The target was a plasmid stabilization system protein from unclassified Bacteroidales.

Target sequence: MVIVWTAFANKSLNIIKEFYAETAGTKKAHEIERIIIRSVDILVRSPKIAPVEPFSQNVAQTFRALVVMRKFKIFYFTDDENDRVYIAYVWDCRRNPEILIKNIRKYYDK

Starting binder: NKKKLIRQFYQNLYQEFLDMEDKVFGKNGDDAILNSEKMKEFLKALEAFKKEEIAKQDAFEKALQ

Predicted starting complex, target first:
């Protein structure tokens, strides 16, 4: 499988980086980013390793989430026909889950 | 059947990944990501897990033949 980062996934990762750069320094922010990106590499060989998320399903989309560092969820879906894994959203589990659902619907629900 | 075996394989593999994270960060790991030694330890464990995952995938695919 080929890993593809959506525009919103990149945006959500940058928001996390900015938060940690302000609160813990840029070195820490890059350290967190590096581990997130390296964890996503698991999906190249094991795209279905994480269970299906029950909160949102439609005809074209089945979201899964990889938990990283017990703190982040990497939401993704697969396109088996085109051999792609789309990284859809990088989520900090400490944030309000109503924001998660609203953003999923805004950017991926049609 | 094959579908059940594939599902079990991934459930076990993901549980191993989560167990590795728990070993490094503990169950209350919020402050642990601010600890650079734990982040270094996790990066090492993650790279080792990825190598083992490749080997387990290859062995599992062979066993399904």
């Amino acid at each position: 499988m080929v890993i593809v980062w959506t525009a919103f996934a990149n945006k959500s990762l940058n928001i996390i980086k900015e938060f940690y750069a302000e609160t813990a320094g840029t070195k820490k922010a890059h350290e967190i980013e590096r581990i997130i990106i390296r964890s996503v590499d698991i999906l190249v060989r094991s795209p279905k390793i994480a269970p299906v998320e029950p909160f949102s399903q439609n005809v074209a989309q089945t979201f899964r989430a990889l938990v990283v560092m017990r703190k982040f969820k990497i939401f993704y879906f697969t396109d088996d026909e085109n051999d792609r894994v789309y990284i859809a959203y990088v989520w900090d589990c400490r944030r309000n889950p109503e924001i998660l659902i609203k953003n999923i619907r805004k950017y991926y629900d049609k | 059947n094959k579908k059940k075996l594939i599902r079990q394989f991934y459930q076990n593999l993901y549980q191993e990944f989560l167990d590795m994270e728990d070993k490094v960060f503990g169950k209350n790991g919020d402050d642990a990501i601010l600890n650079s030694e734990k982040m270094k330890e996790f990066l090492k464990a993650l790279e080792a897990f990825k190598k083992e995952e490749i080997a387990k995938q290859d062995a599992f695919e062979k066993a399904l033949q």

All structures and binding effects here were computed rather than measured.

## Position 39

We began with M39R, which was predicted to bind far worse than the starting design, our initial running best. Met39, on the binder's third helix, had nestled against the target's Glu31, Ile32, Ile35 and Met69. With arginine, no reliable complex emerged, probably because this largely greasy patch was a costly place to bury a charge.

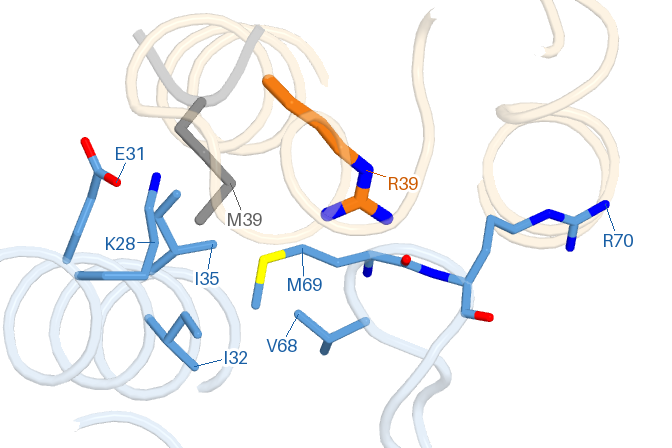
M39R overlaid on the earlier pose near target Glu31, Ile32, Ile35 and Met69, with the old side chain gray, the new one orange and target residues blue. Each close-up shows one of several predicted models, with close polar atoms joined by dashes; only those that persist from model to model count as bonds in the text.

## Position 30

The D30Q mutant bound far worse in the prediction. Asp30, on the binder's second helix, had formed salt bridges with the target's Lys71 and Arg94, and the mutant found no dependable pose. Glutamine could offer hydrogen bonds but no negative charge, which may explain the loss.

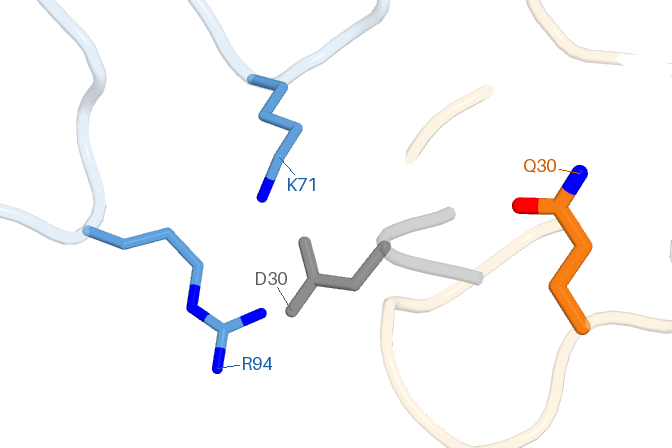
D30Q overlaid on the earlier pose, beside target Lys71 and Arg94.

## Position 54

I54D made predicted binding far weaker. Ile54, on the binder's third helix, had only grazed the target's Arg45, yet with aspartate the placement became uncertain. So slight a contact did not explain this, although aspartate is generally poor at supporting a helix.

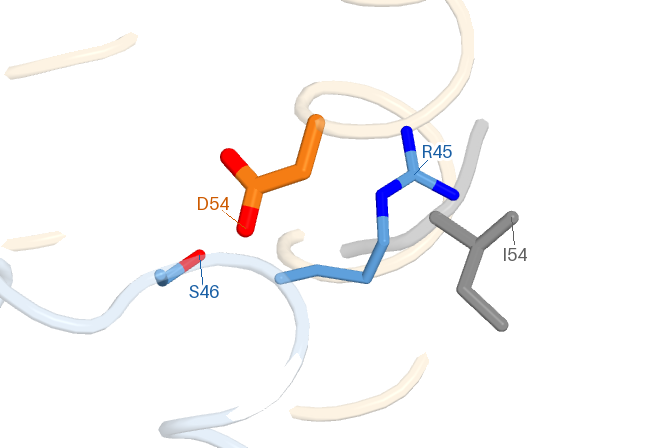
I54D overlaid on the earlier pose, near target Arg45 and Ser46.

## Positions 21 and 39

Next came E21H with M39I, predicted to fall far short of the running best. Glu21, on the binder's first helix, had rested against the target's Val68 and hydrogen-bonded to the backbone of its Met69. Isoleucine kept binder position 39 hydrophobic, but was shorter and stiffer than methionine. No trustworthy pose remained, and either mutation could have been responsible.

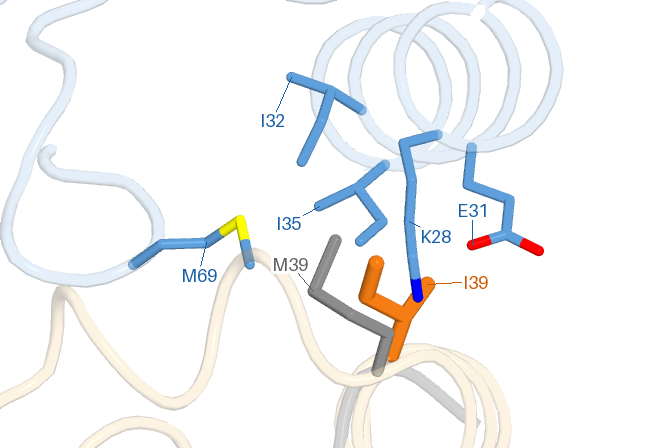
M39I with target Glu31, Ile32, Ile35 and Met69.

## Position 46

The L46S mutant was computed to bind far worse. Leu46, midway along the binder's third helix, had lain against the target's Arg38 and Ser39. Serine gave no convincing complex, plausibly because it was too small and polar to cover that surface.

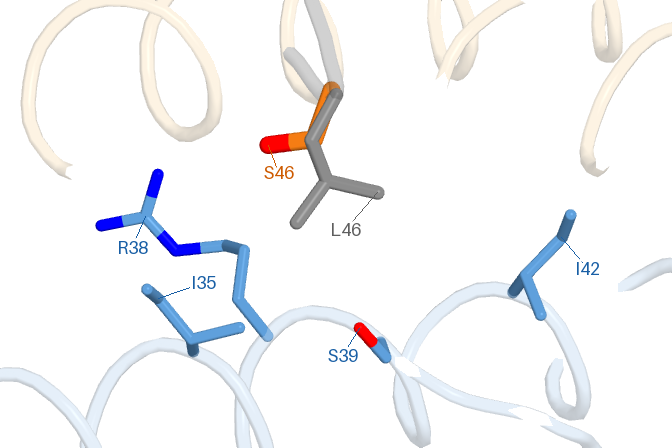
L46S with target Ile35, Arg38, Ser39 and Ile42.

## Positions 18 and 47

Together, L18Y and E47H made modelled binding far weaker. The binder's Leu18 had merely brushed target Val67, while its Glu47 had formed a salt bridge with target Arg38. The mutant could not be placed reliably. Losing the charge pair was a plausible cause, but the bulkier tyrosine could have contributed.

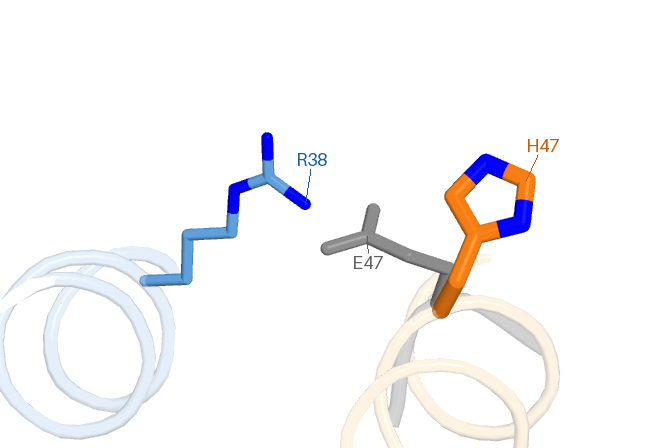
E47H beside target Arg38.

## Position 32

Then came A32G, predicted to outperform the running best. Neither alanine nor glycine at this site in the binder's second helix touched the target consistently. Elsewhere, binder Lys50 gained a close contact with target Asp41. Glycine may have let the backbone settle differently, but the contacts offered no clear explanation. This mutant became the running best.

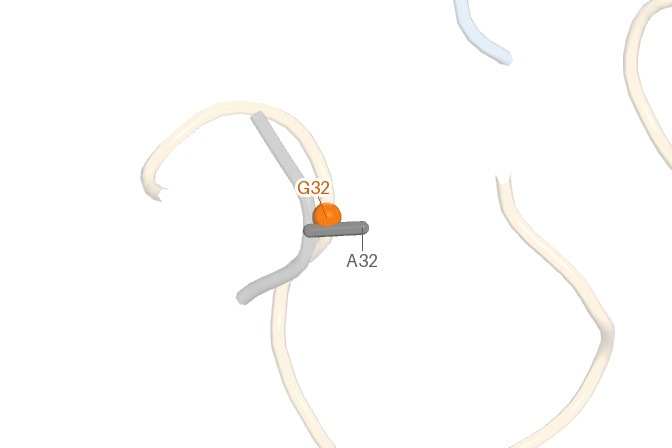
A32G, with no target residue near enough to be drawn.

## Position 10

The Y10R mutant was predicted to bind about as well as the running best. Tyr10, on the binder's first helix, had covered the target's Ser46, Lys48 and Ile49, whereas arginine kept only Lys48. The ring's wider coverage was apparently dispensable. The running best kept tyrosine.

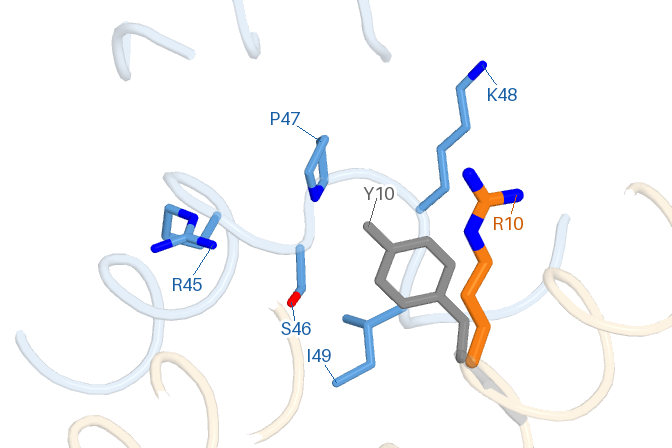
Y10R with target Ser46, Lys48 and Ile49.

## Positions 21 and 53

E21Q and E53Q together made predicted binding stronger. The binder's Gln21 gave up glutamate's contact with target Val68, but hydrogen-bonded to the backbone of Val67 as well as Met69. On the third helix, binder Gln53 retained the hydrogen bond to target Ser46, pressed against that residue, and added a bond to the Ile42 backbone.

Unlike glutamate, glutamine can donate hydrogen bonds to backbone carbonyls, which probably suited both sites. Neither mutation could take the credit alone, and both joined A32G in the running best.

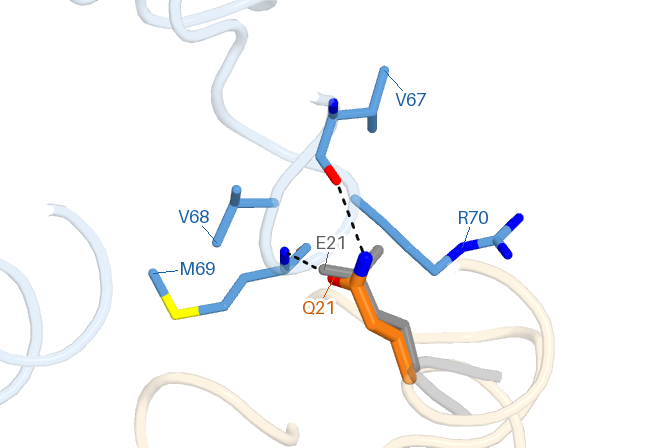
E21Q with target Val67, Val68, Met69 and Arg70.

## Position 29

The binder carrying G29Q matched the running best in computed binding. Gly29, on the second helix, had scarcely reached the target's Lys71. Glutamine leaned on target Met69 and Arg70 and hydrogen-bonded to the Arg70 backbone. However, binder Lys50 lost its bond to the target's Arg38 backbone, perhaps offsetting the gain. Glycine stayed.

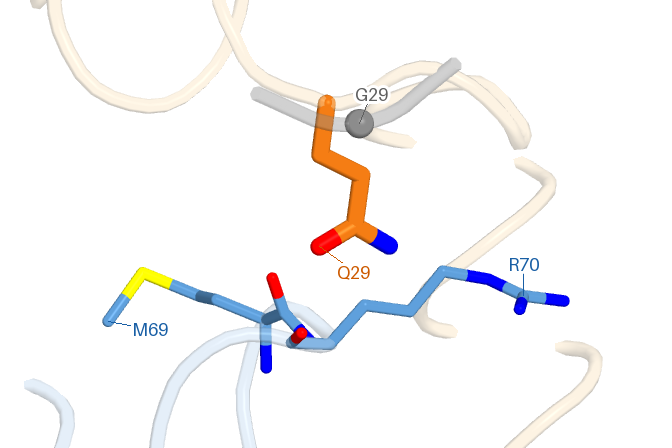
G29Q with target Met69 and Arg70.

## Position 13

The L13F mutant bound worse in the model and was dropped. Leu13, on the binder's first helix, had touched target Ile49, and phenylalanine also reached Ser46. Meanwhile, binder Gln53 lost its hydrogen bonds to target Ser46 and the Ile42 backbone. The ring may have crowded out a more useful polar interaction.

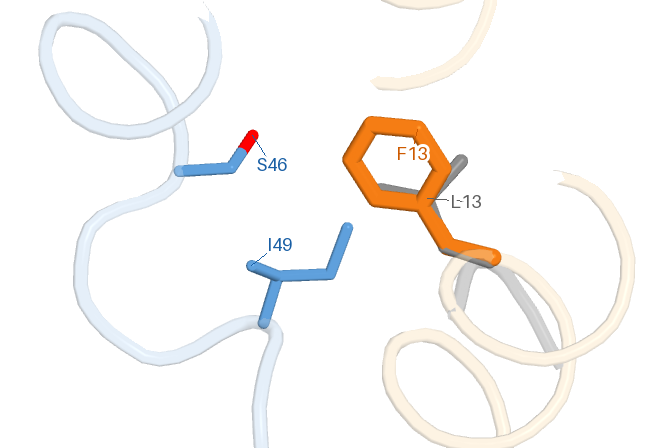
L13F with target Ser46 and Ile49.

## Position 42

F42W made predicted binding weaker, so phenylalanine stayed. On the binder's third helix, either ring sat against the target's Ile35 and Met69. Tryptophan found no new partner, and binder Ile33 shifted from target Ile32 to Tyr20. The extra bulk may have disturbed an already snug fit.

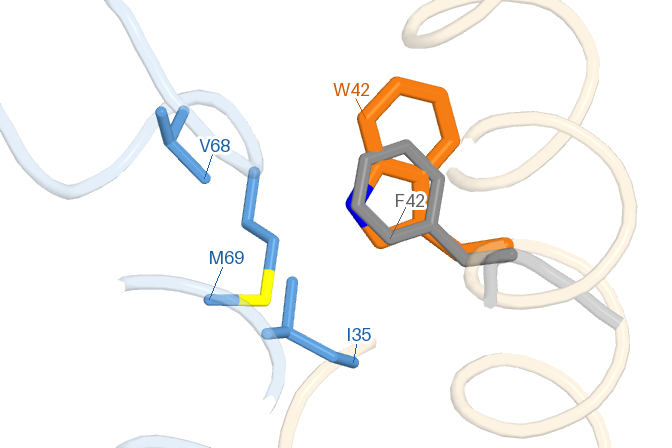
F42W with target Ile35, Val68 and Met69.

## Position 21

We then saw Q21I, predicted to underperform the running best by a wide margin. The binder's Gln21 had hydrogen-bonded to the target backbone at Val67 and Met69. Isoleucine, with no polar atoms in its side chain, simply rested against Met69 and Arg70. Binder Ile33 also lost its backbone bond to target Lys28. This site seemed to need a well-placed hydrogen-bonding group, and glutamine stayed.

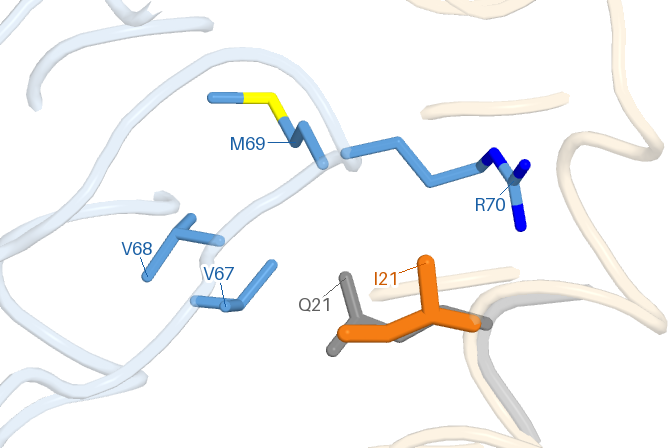
Q21I with target Val67, Val68, Met69 and Arg70.

## Position 22

The D22N mutant was expected to bind about as well as the running best. Asp22, on the binder's first helix, had formed a salt bridge with target Arg70, which asparagine hardly touched. The backbone of binder Gly26 gained a hydrogen bond to Arg70, possibly compensating. The mutation was not carried forward.

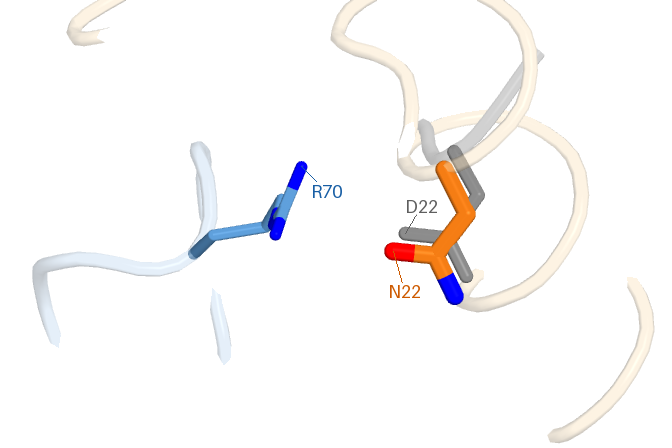
D22N beside target Arg70.

## Positions 10 and 47

Y10W with E47D made computed binding weaker, and neither was kept. The binder's Trp10 added target Ser46 to tyrosine's contacts with Lys48 and Ile49. Binder Asp47 retained glutamate's charge but, being shorter, lost the salt bridge to target Arg38. That loss seemed the likelier cause, although the mutations were not separated.

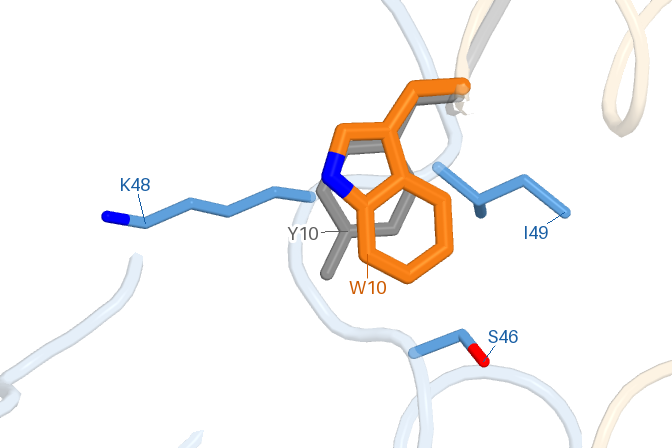
Y10W with target Ser46, Lys48 and Ile49.

## Positions 14 and 27

The binder carrying Y14W and K27E was predicted to match the running best. Tyr14, on its first helix, had sat against target Ile49, Ala50, Pro51 and Leu66, hydrogen-bonding to the Ala65 and Val67 backbone. Tryptophan lost those bonds but extended the packing to Val67, perhaps an even trade. Binder loop residue 27 only skimmed target Arg70 with either charge. Neither mutation was kept.

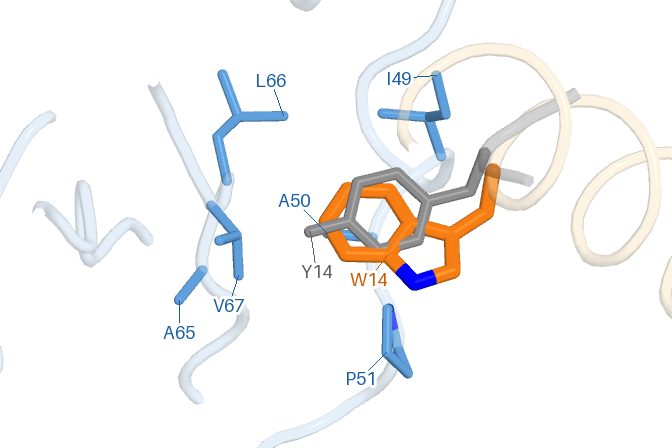
Y14W with target Ile49, Ala50, Pro51, Ala65, Leu66 and Val67.

## What the predictions favored

The best design overall carried E21Q, A32G and E53Q. It was predicted to bind far better than the start, with a confidently modelled interface.

Final binder: NKKKLIRQFYQNLYQEFLDMQDKVFGKNGDDGILNSEKMKEFLKALEAFKKEQIAKQDAFEKALQ

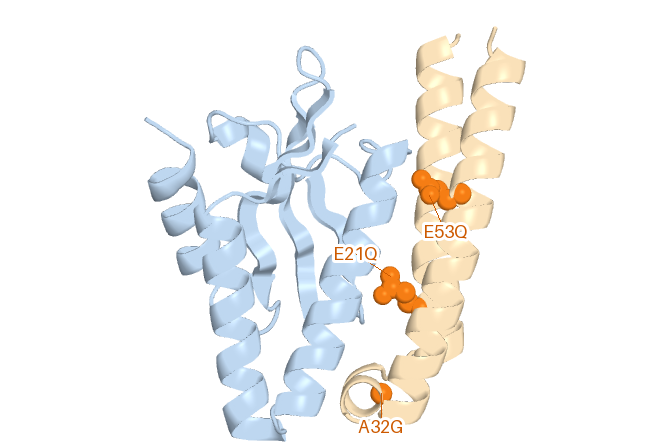
The final complex, with the target pale blue, the binder pale orange and side chains differing from the start as orange spheres.

The predictions favored a fitted hydrophobic center: binder Ile33, Met39 and Phe42 around the target's Ile32, Ile35 and Met69, with binder Leu46 against target Arg38 and Ser39. Binder Leu13 and an aromatic residue at 14 covered the patch around target Ile49.

Around that center, they favored the binder's glutamine pair, with Gln21 bonding to the target's Val67 and Met69 backbone and Gln53 to its Ile42 backbone and Ser46. Acids faced the target's positive charges, notably binder Asp30 at Lys71 and, on less direct evidence, binder Glu47 at Arg38. Binder Gly32 helped without steady contact, while positions 10, 22 and 29 tolerated change.

On the binder, the predictions argued against arginine at 39, serine at 46, aspartate at 54, removing the charge at 30, a purely hydrophobic side chain at 21, and extra bulk at 13 or 42.